Side-chain replacements in a nanobody against a bacterial HPr domain

The nanobody covered a mostly helical surface of a bacterial HPr domain-containing protein. Two helices and their adjoining loops presented leucine, phenylalanine and alanine side chains among glutamines and acidic residues.

Target sequence: MKVTIRNRLGLHARAAGKLRNLAEQFQSQITVVSGHTTVNAKSVLGLMALEASQGTQLMLRAEGPDSEQALQALADLIEQRFGESE

Starting nanobody: QVQLQESGGGLVQPGGSLRLSCAASGFALSDYAMSWVRQAPGEGREWVSSIIEELDFSFYAKSVKGRFTIARDNVKNTLYLLMDSLKSDDTAVYYCAKSTGKYAFQYASWGQGTQVTVSS

The two are predicted to dock like this:
Amino acid sequence: MKVTIRNRLGLHARAAGKLRNLAEQFQSQITVVSGHTTVNAKSVLGLMALEASQGTQLMLRAEGPDSEQALQALADLIEQRFGESE
Amino acid sequence: QVQLQESGGGLVQPGGSLRLSCAASGFALSDYAMSWVRQAPGEGREWVSSIIEELDFSFYAKSVKGRFTIARDNVKNTLYLLMDSLKSDDTAVYYCAKSTGKYAFQYASWGQGTQVTVSS
């Protein structure tokens, strides 16, 4: 599933923390891909290593019994700018 | 005893609105991820929406996003599904489901369901 970072600060520590916390609600293995780099959605340090700024396109991938719901939840969080006003 | 009882279904015309309720007893809604799941005649169960109280986060299947709203009232211990812009494809029995508490999509308990019929 393709998503675009929308918040001004991008995938910084607090945003990465929110994404990881949501990802942990799902049994599926979830990965985030940026170019040739693949990281675990359940790892804050992994997510920050992407250095994804506003406007960056990412690929969300999930495998497991709740993968569809996981992808939809994470996409919604990103679309809502991680709850940030900008 | 964990119990879930859905209500509020009925017959509505396309474009109409309904509010479904799920009265919970034996547990506090705020302690678990809660979901609405529907089943059309002759089909498997289809996830509709979930709310994760711990994260203050709600999310929706693509087919209902922008039209349905999941909500809860922790005082009445009741889960709601507010359904707007209903389509014939929304015709189904709607179930309220409680998670096991570890993962949002491991269901521990189900209600009896409430029928929603969208027909002109």
């Amino acid at each position: 599933m393709k998503v675009t970072i929308r918040n001004r600060l991008g995938l910084h520590a607090r945003a990465a923390g929110k994404l990881r916390n949501l990802a942990e609600q799902f049994q599926s293995q979830i990965t985030v891909v940026s170019g040739h780099t693949t990281v675990n959605a359940k790892s804050v340090l992994g997510l920050m290593a992407l250095e994804a700024s506003q406007g960056t396109q990412l690929m969300l991938r999930a495998e497991g019994p709740d993968s569809e719901q996981a992808l939809q939840a994470l996409a919604d969080l990103i679309e809502q700018r991680f709850g940030e006003s900008e | 005893q964990v119990q879930l009882q859905e209500s509020g279904g009925g017959l509505v015309q396309p474009g109409g609105s309904l509010r479904l309720s799920c009265a919970a007893s034996g547990f506090a809604l705020s302690d678990y991820a809660m979901s609405w799941v529907r089943q059309a005649p002759g089909e498997g169960r289809e996830w509709v929406s979930s709310i994760i109280e711990e994260l203050d986060f709600s999310f929706y299947a693509k087919s209902v996003k922008g039209r349905f709203t999941i909500a809860r009232d922790n005082v009445k211990n009741t889960l709601y599904l507010l359904m707007d812009s209903l389509k014939s494809d929304d015709t189904a029995v709607y179930y309220c489901a409680k998670s096991t508490g570890k993962y949002a999509f491991q269901y521990a308990s189900w209600g009896q369901g409430t029928q929603v019929t969208v027909s002109s």

Every structure and change in binding described here was computed, and none was measured. Each variant was compared with the reference, meaning the best design up to that point. Numbering is sequential along each chain and follows no antibody scheme.

1. Against the starting reference, I52→Y in CDR2 was predicted to bind worse. Isoleucine had rested on target Q25, and tyrosine reached target L22 as well. However, binder L55 lost target N21 and Q25, suggesting that the ring crowded its neighbour.

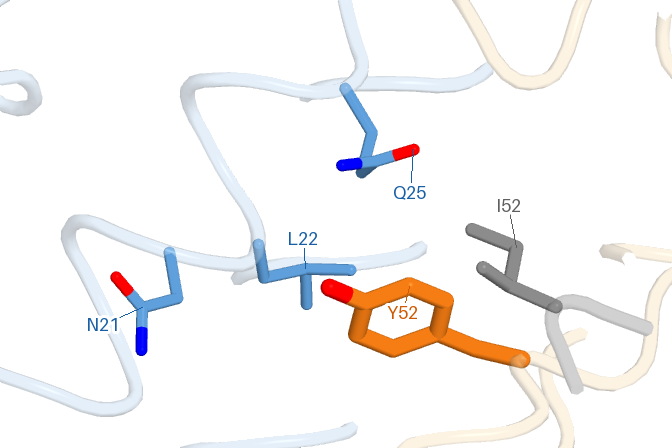
I52→Y is shown with the old side chain gray, the new one orange and target N21, L22 and Q25 blue. Here and below, any dashes link polar atoms that lie close in one sampled model; the text counts only contacts that most of the models share.

2. F59→Q in CDR2 gave the reference a large predicted advantage. Phenylalanine had lain against target F26, Q69 and A73. The variant could not be placed reliably on the target, so the cost of losing this nonpolar contact is an inference.

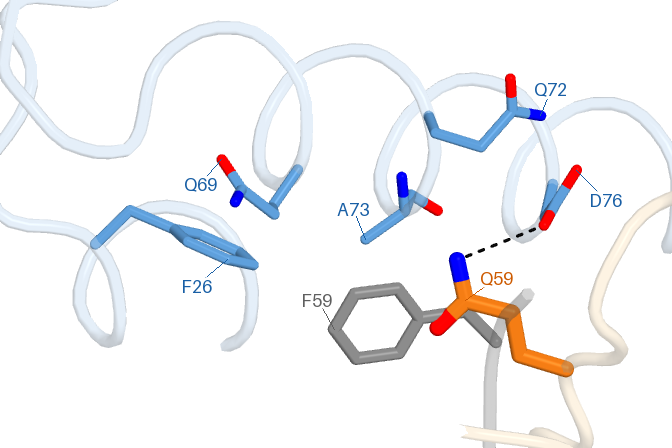
F59→Q is shown with target F26, Q69, A73 and D76.

3. With F59→K and the CDR3 replacement F105→Q, the binder ranked far below the reference in predicted binding. Both rings had touched target F26 and Q69, and no dependable model of the complex emerged. Polar side chains probably covered this patch poorly, though the two effects could not be separated.

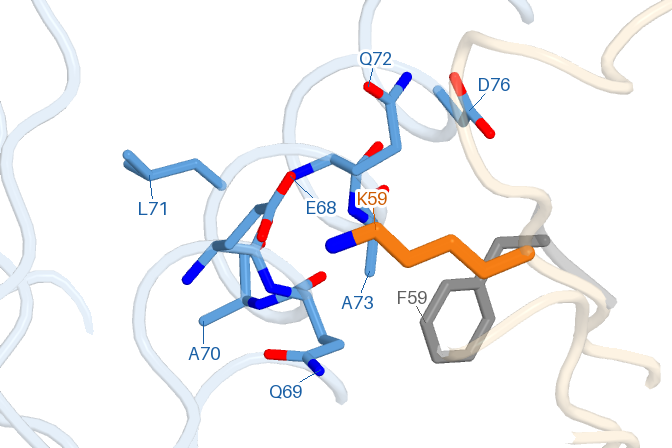
F59→K, laid onto the earlier design's pose, is shown near target Q69, Q72, A73 and D76.

4. Compared with the reference, E54→K in CDR2 was predicted to bind better. Both side chains only grazed target Q25, although binder Y103 gained a contact with it. Trading a negative charge for a positive one may have suited the acidic surface even without a salt bridge. This variant became the reference.

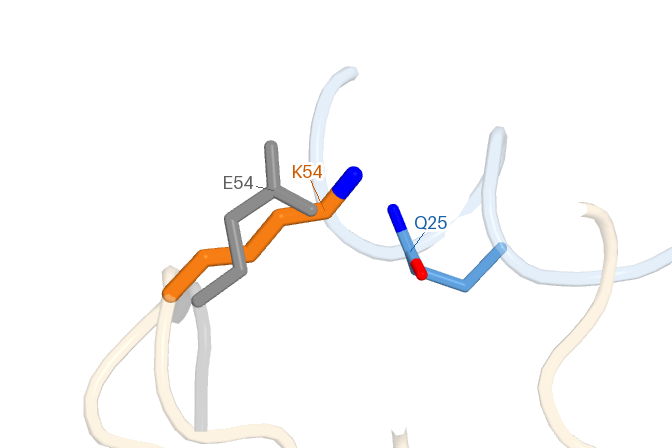
E54→K is shown beside target Q25.

5. F57→Y in CDR2 versus the reference was a tie in predicted binding. The ring kept target L22, A73 and L77, gave up D76, and added hydrogen bonds to the backbone of A73 and L77. A hydroxyl must shed water to make such bonds, which may explain the lack of gain. Binder F57 stayed.

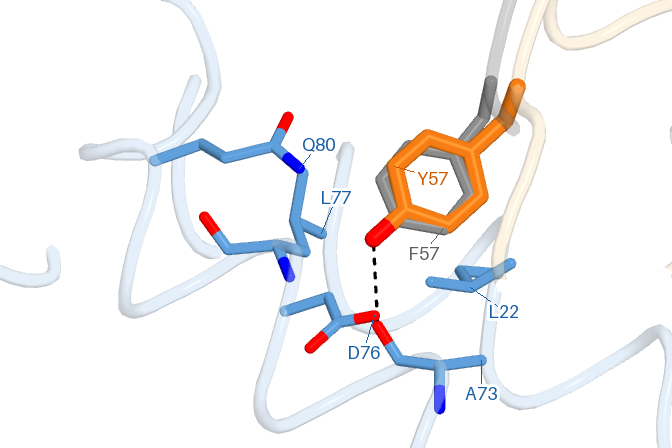
F57→Y is shown with target L22, A73, D76 and L77.

6. With L55→Y and F57→W, both in CDR2, the binder was expected to rank below the reference. Tyrosine lost target L22, while tryptophan settled on target N21 and L22 and left A73, D76 and L77. Binder F59 also exchanged target F26 for L22. Together, the larger rings apparently disturbed the fit across the helices.

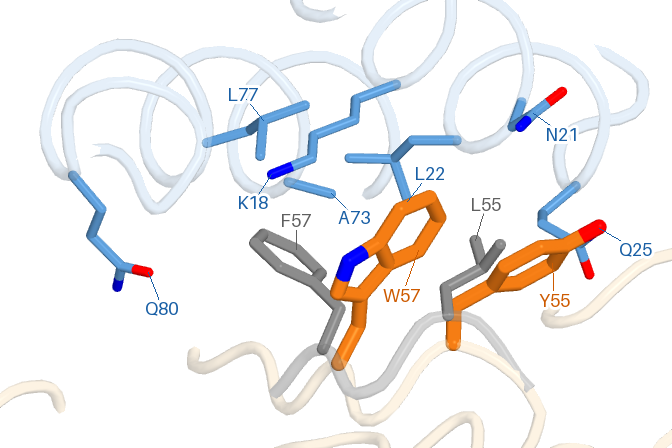
L55→Y and F57→W are shown with target N21, L22, Q25, A73 and L77.

7. Set against the reference, Y103→F in CDR3 was computed to be equivalent and was not kept. The ring still met target F26 and Q27 but lost Q25, suggesting that the hydroxyl contributed little.

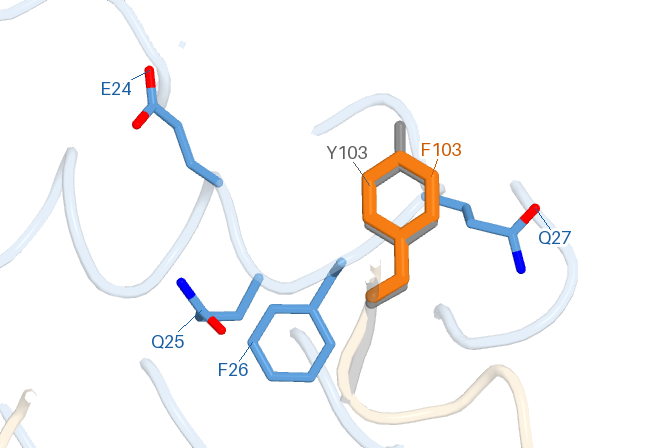
Y103→F is shown with target Q25, F26 and Q27.

8. L55→V with F57→W left the predicted advantage with the reference. Valine kept leucine's partners. Tryptophan touched target L22, D76, L77 and Q80 and hydrogen-bonded to the A73 backbone. Elsewhere, binder K65 lost its salt bridge to target E79 and binder Y103 lost target Q25, which may have outweighed the additions.

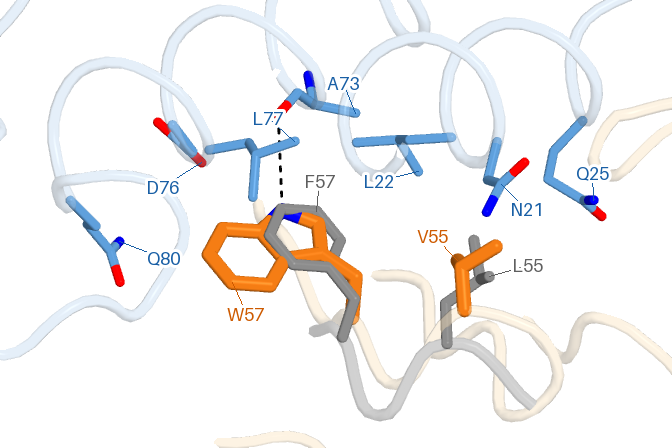
L55→V and F57→W are shown with target L22, Q25, A73, D76 and Q80.

9. With F105→G and Q106→D in CDR3, the binder ranked above the reference in predicted binding. Phenylalanine had covered target F26, D66 and Q69, whereas glycine hardly reached Q69. Glutamine had brushed target Q27, and aspartate found no lasting partner. Two hydrogen bonds appeared elsewhere, from the backbone of binder Y60 to target D76 and from binder Y107 to target Q69. The altered loop perhaps let the nanobody seat differently, but neither replacement could be credited alone. Both were carried forward.

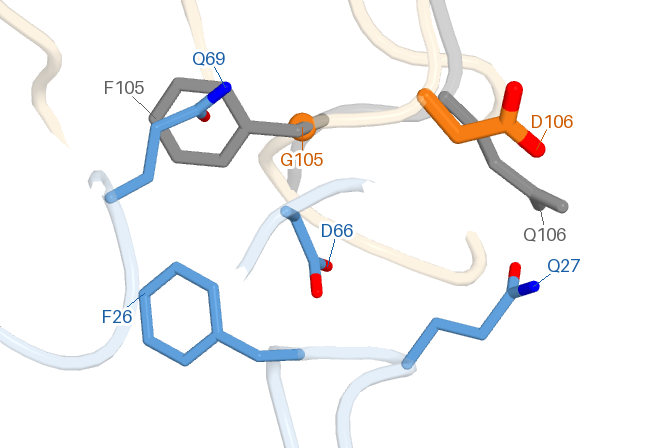
F105→G and Q106→D are shown with target F26, Q27, D66 and Q69.

10. Against this new reference, L55→V with Y103→L was predicted to be far worse. Valine touched target N21 in place of L22. Binder L103 kept target F26, traded Q27 for Q69 and bonded to the Q25 backbone, while binder A104 and Y107 lost their hydrogen bonds. Binder K102 moved onto target Q25 and Q27 and near the like charge of target K42, suggesting an unfavorable loop rearrangement.

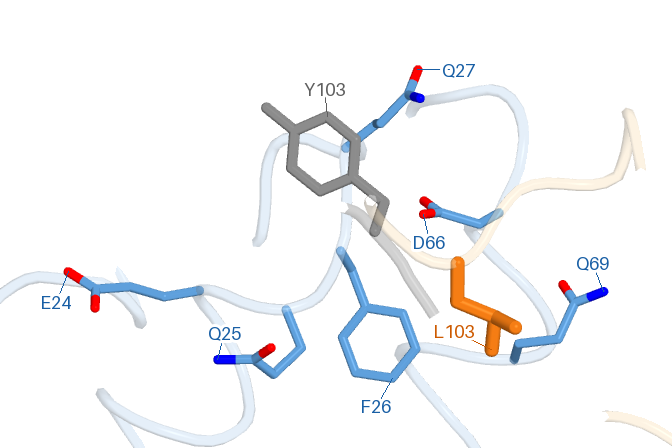
Y103→L is shown with target Q25, F26, Q27 and Q69.

11. For L55→N, the modelled advantage went to the reference. Leucine had leaned on target L22 and Q25, but asparagine held no consistent contact. Although similar in size, its polar amide was probably a poor partner for the target's leucine.

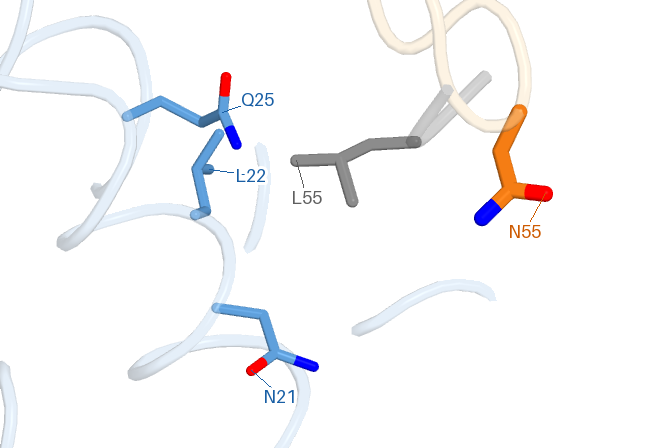
L55→N is shown with target N21, L22 and Q25.

12. With K54→Q and F57→Y, the binder was predicted to rank below the reference. Glutamine, like lysine, only skimmed target Q25. Tyrosine again made its backbone hydrogen bonds and left target D76, which this time also lost binder F59 and Y60. Since F57→Y alone had tied, the lost charge may have mattered, although that tie involved an earlier reference.

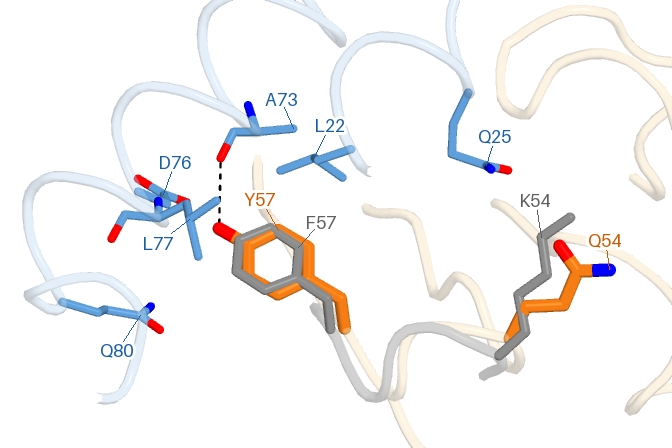
K54→Q and F57→Y are shown with target Q25, A73, D76 and L77.

13. Tried on the current reference, Y103→F was again computed to be equivalent and was left out. Both rings contacted target Q25, F26 and Q27, further evidence that the hydroxyl was dispensable.

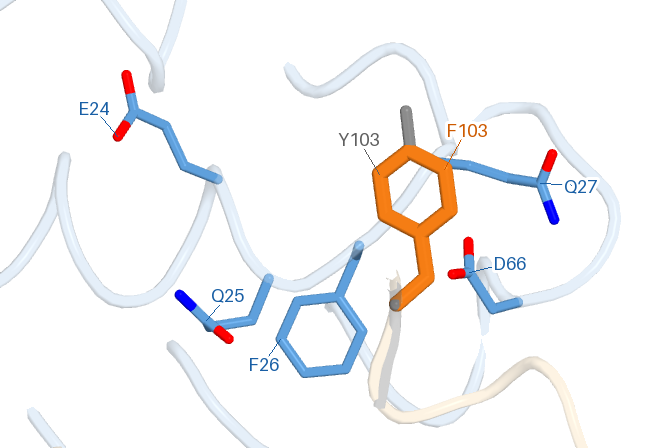
Y103→F is shown with target Q25, F26, Q27 and D66.

14. K54→S with A104→Q in CDR3 gave the reference a wide lead in predicted binding. Serine lost the faint contact with target Q25. Glutamine preserved alanine's backbone hydrogen bond to target Q25 and added contacts with Q25 and F26. These contacts did not explain the drop; lost charge and loop crowding were both possible causes.

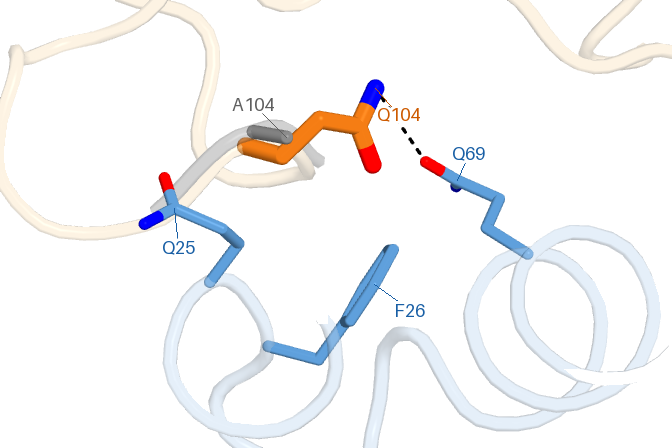
A104→Q is shown with target Q25, F26 and Q69.

15. With A104→Y, the binder was expected to rank far below the reference. The ring reached target F26 and Q69, but the backbone bond to target Q25 disappeared, as did the bond from binder Y107 to target Q69. The position seemed to have little room for bulk.

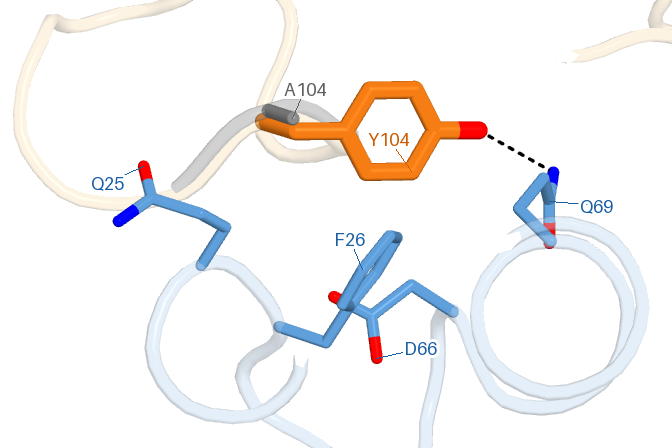
A104→Y is shown with target Q25, F26, D66 and Q69.

16. Relative to the reference, L55→M with Y103→W was predicted to be equivalent, and neither was adopted. Methionine kept target L22 and Q25 and added N21, while tryptophan retained all of tyrosine's partners. A flexible nonpolar chain and another aromatic ring apparently did the same jobs.

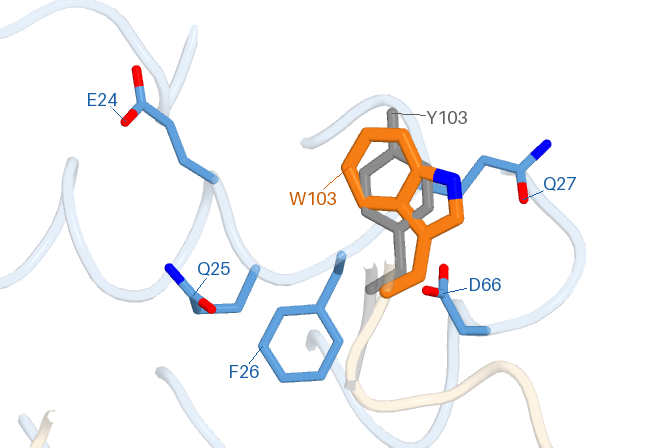
Y103→W is shown with target Q25, F26 and Q27.

17. F57→L with A104→V ceded the predicted advantage to the reference. Leucine no longer reached target L77. Valine kept the backbone bond and pressed on target Q25 and F26, while binder L55 lost target Q25 and binder Y60 lost its bond to target D76. Either the missing ring or the added bulk could have been responsible.

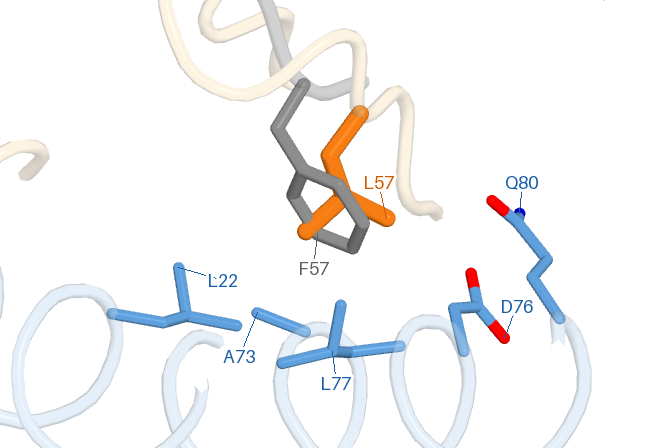
F57→L is shown with target L22, A73, D76 and L77.

The best design overall was variant 9, which carried E54→K, F105→G and Q106→D. It was predicted to bind far better than the start, and its interface was modelled with confidence.

Final nanobody: QVQLQESGGGLVQPGGSLRLSCAASGFALSDYAMSWVRQAPGEGREWVSSIIEKLDFSFYAKSVKGRFTIARDNVKNTLYLLMDSLKSDDTAVYYCAKSTGKYAGDYASWGQGTQVTVSS

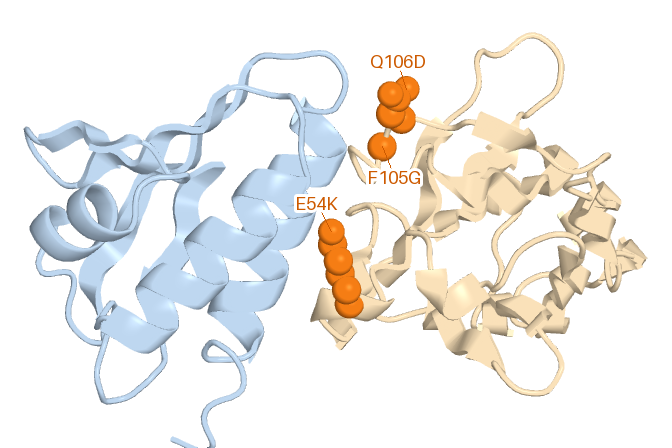
The final complex is shown with the target pale blue, the binder pale orange and the side chains that differ from the start as orange spheres.

The predictions favored a nonpolar CDR2 spanning the target's two helices. Binder F57 covered target L22, A73, D76 and L77, and binder F59 covered target F26, Q69, A73 and D76. Aliphatic side chains suited binder positions 52 and 55, beside target Q25, and lysine was preferred to glutamate at binder position 54. From the framework, W47 met target Q69 and Q72, the Y60 backbone bonded to target D76, and K65 formed salt bridges with target D76 and E79.

In CDR3, the predictions favored an aromatic ring at 103 over target F26 and Q27, and a small alanine at 104 with its backbone bonded to target Q25. They also favored the binder pair G105 and D106, with Y107 bonded to target Q69. On the binder, they argued against polar replacements for L55 or F59 and bulky ones for I52 or A104. Tryptophan or leucine at 57, leucine at 103 and neutral residues at 54 also looked best avoided, though these appeared only in paired replacements.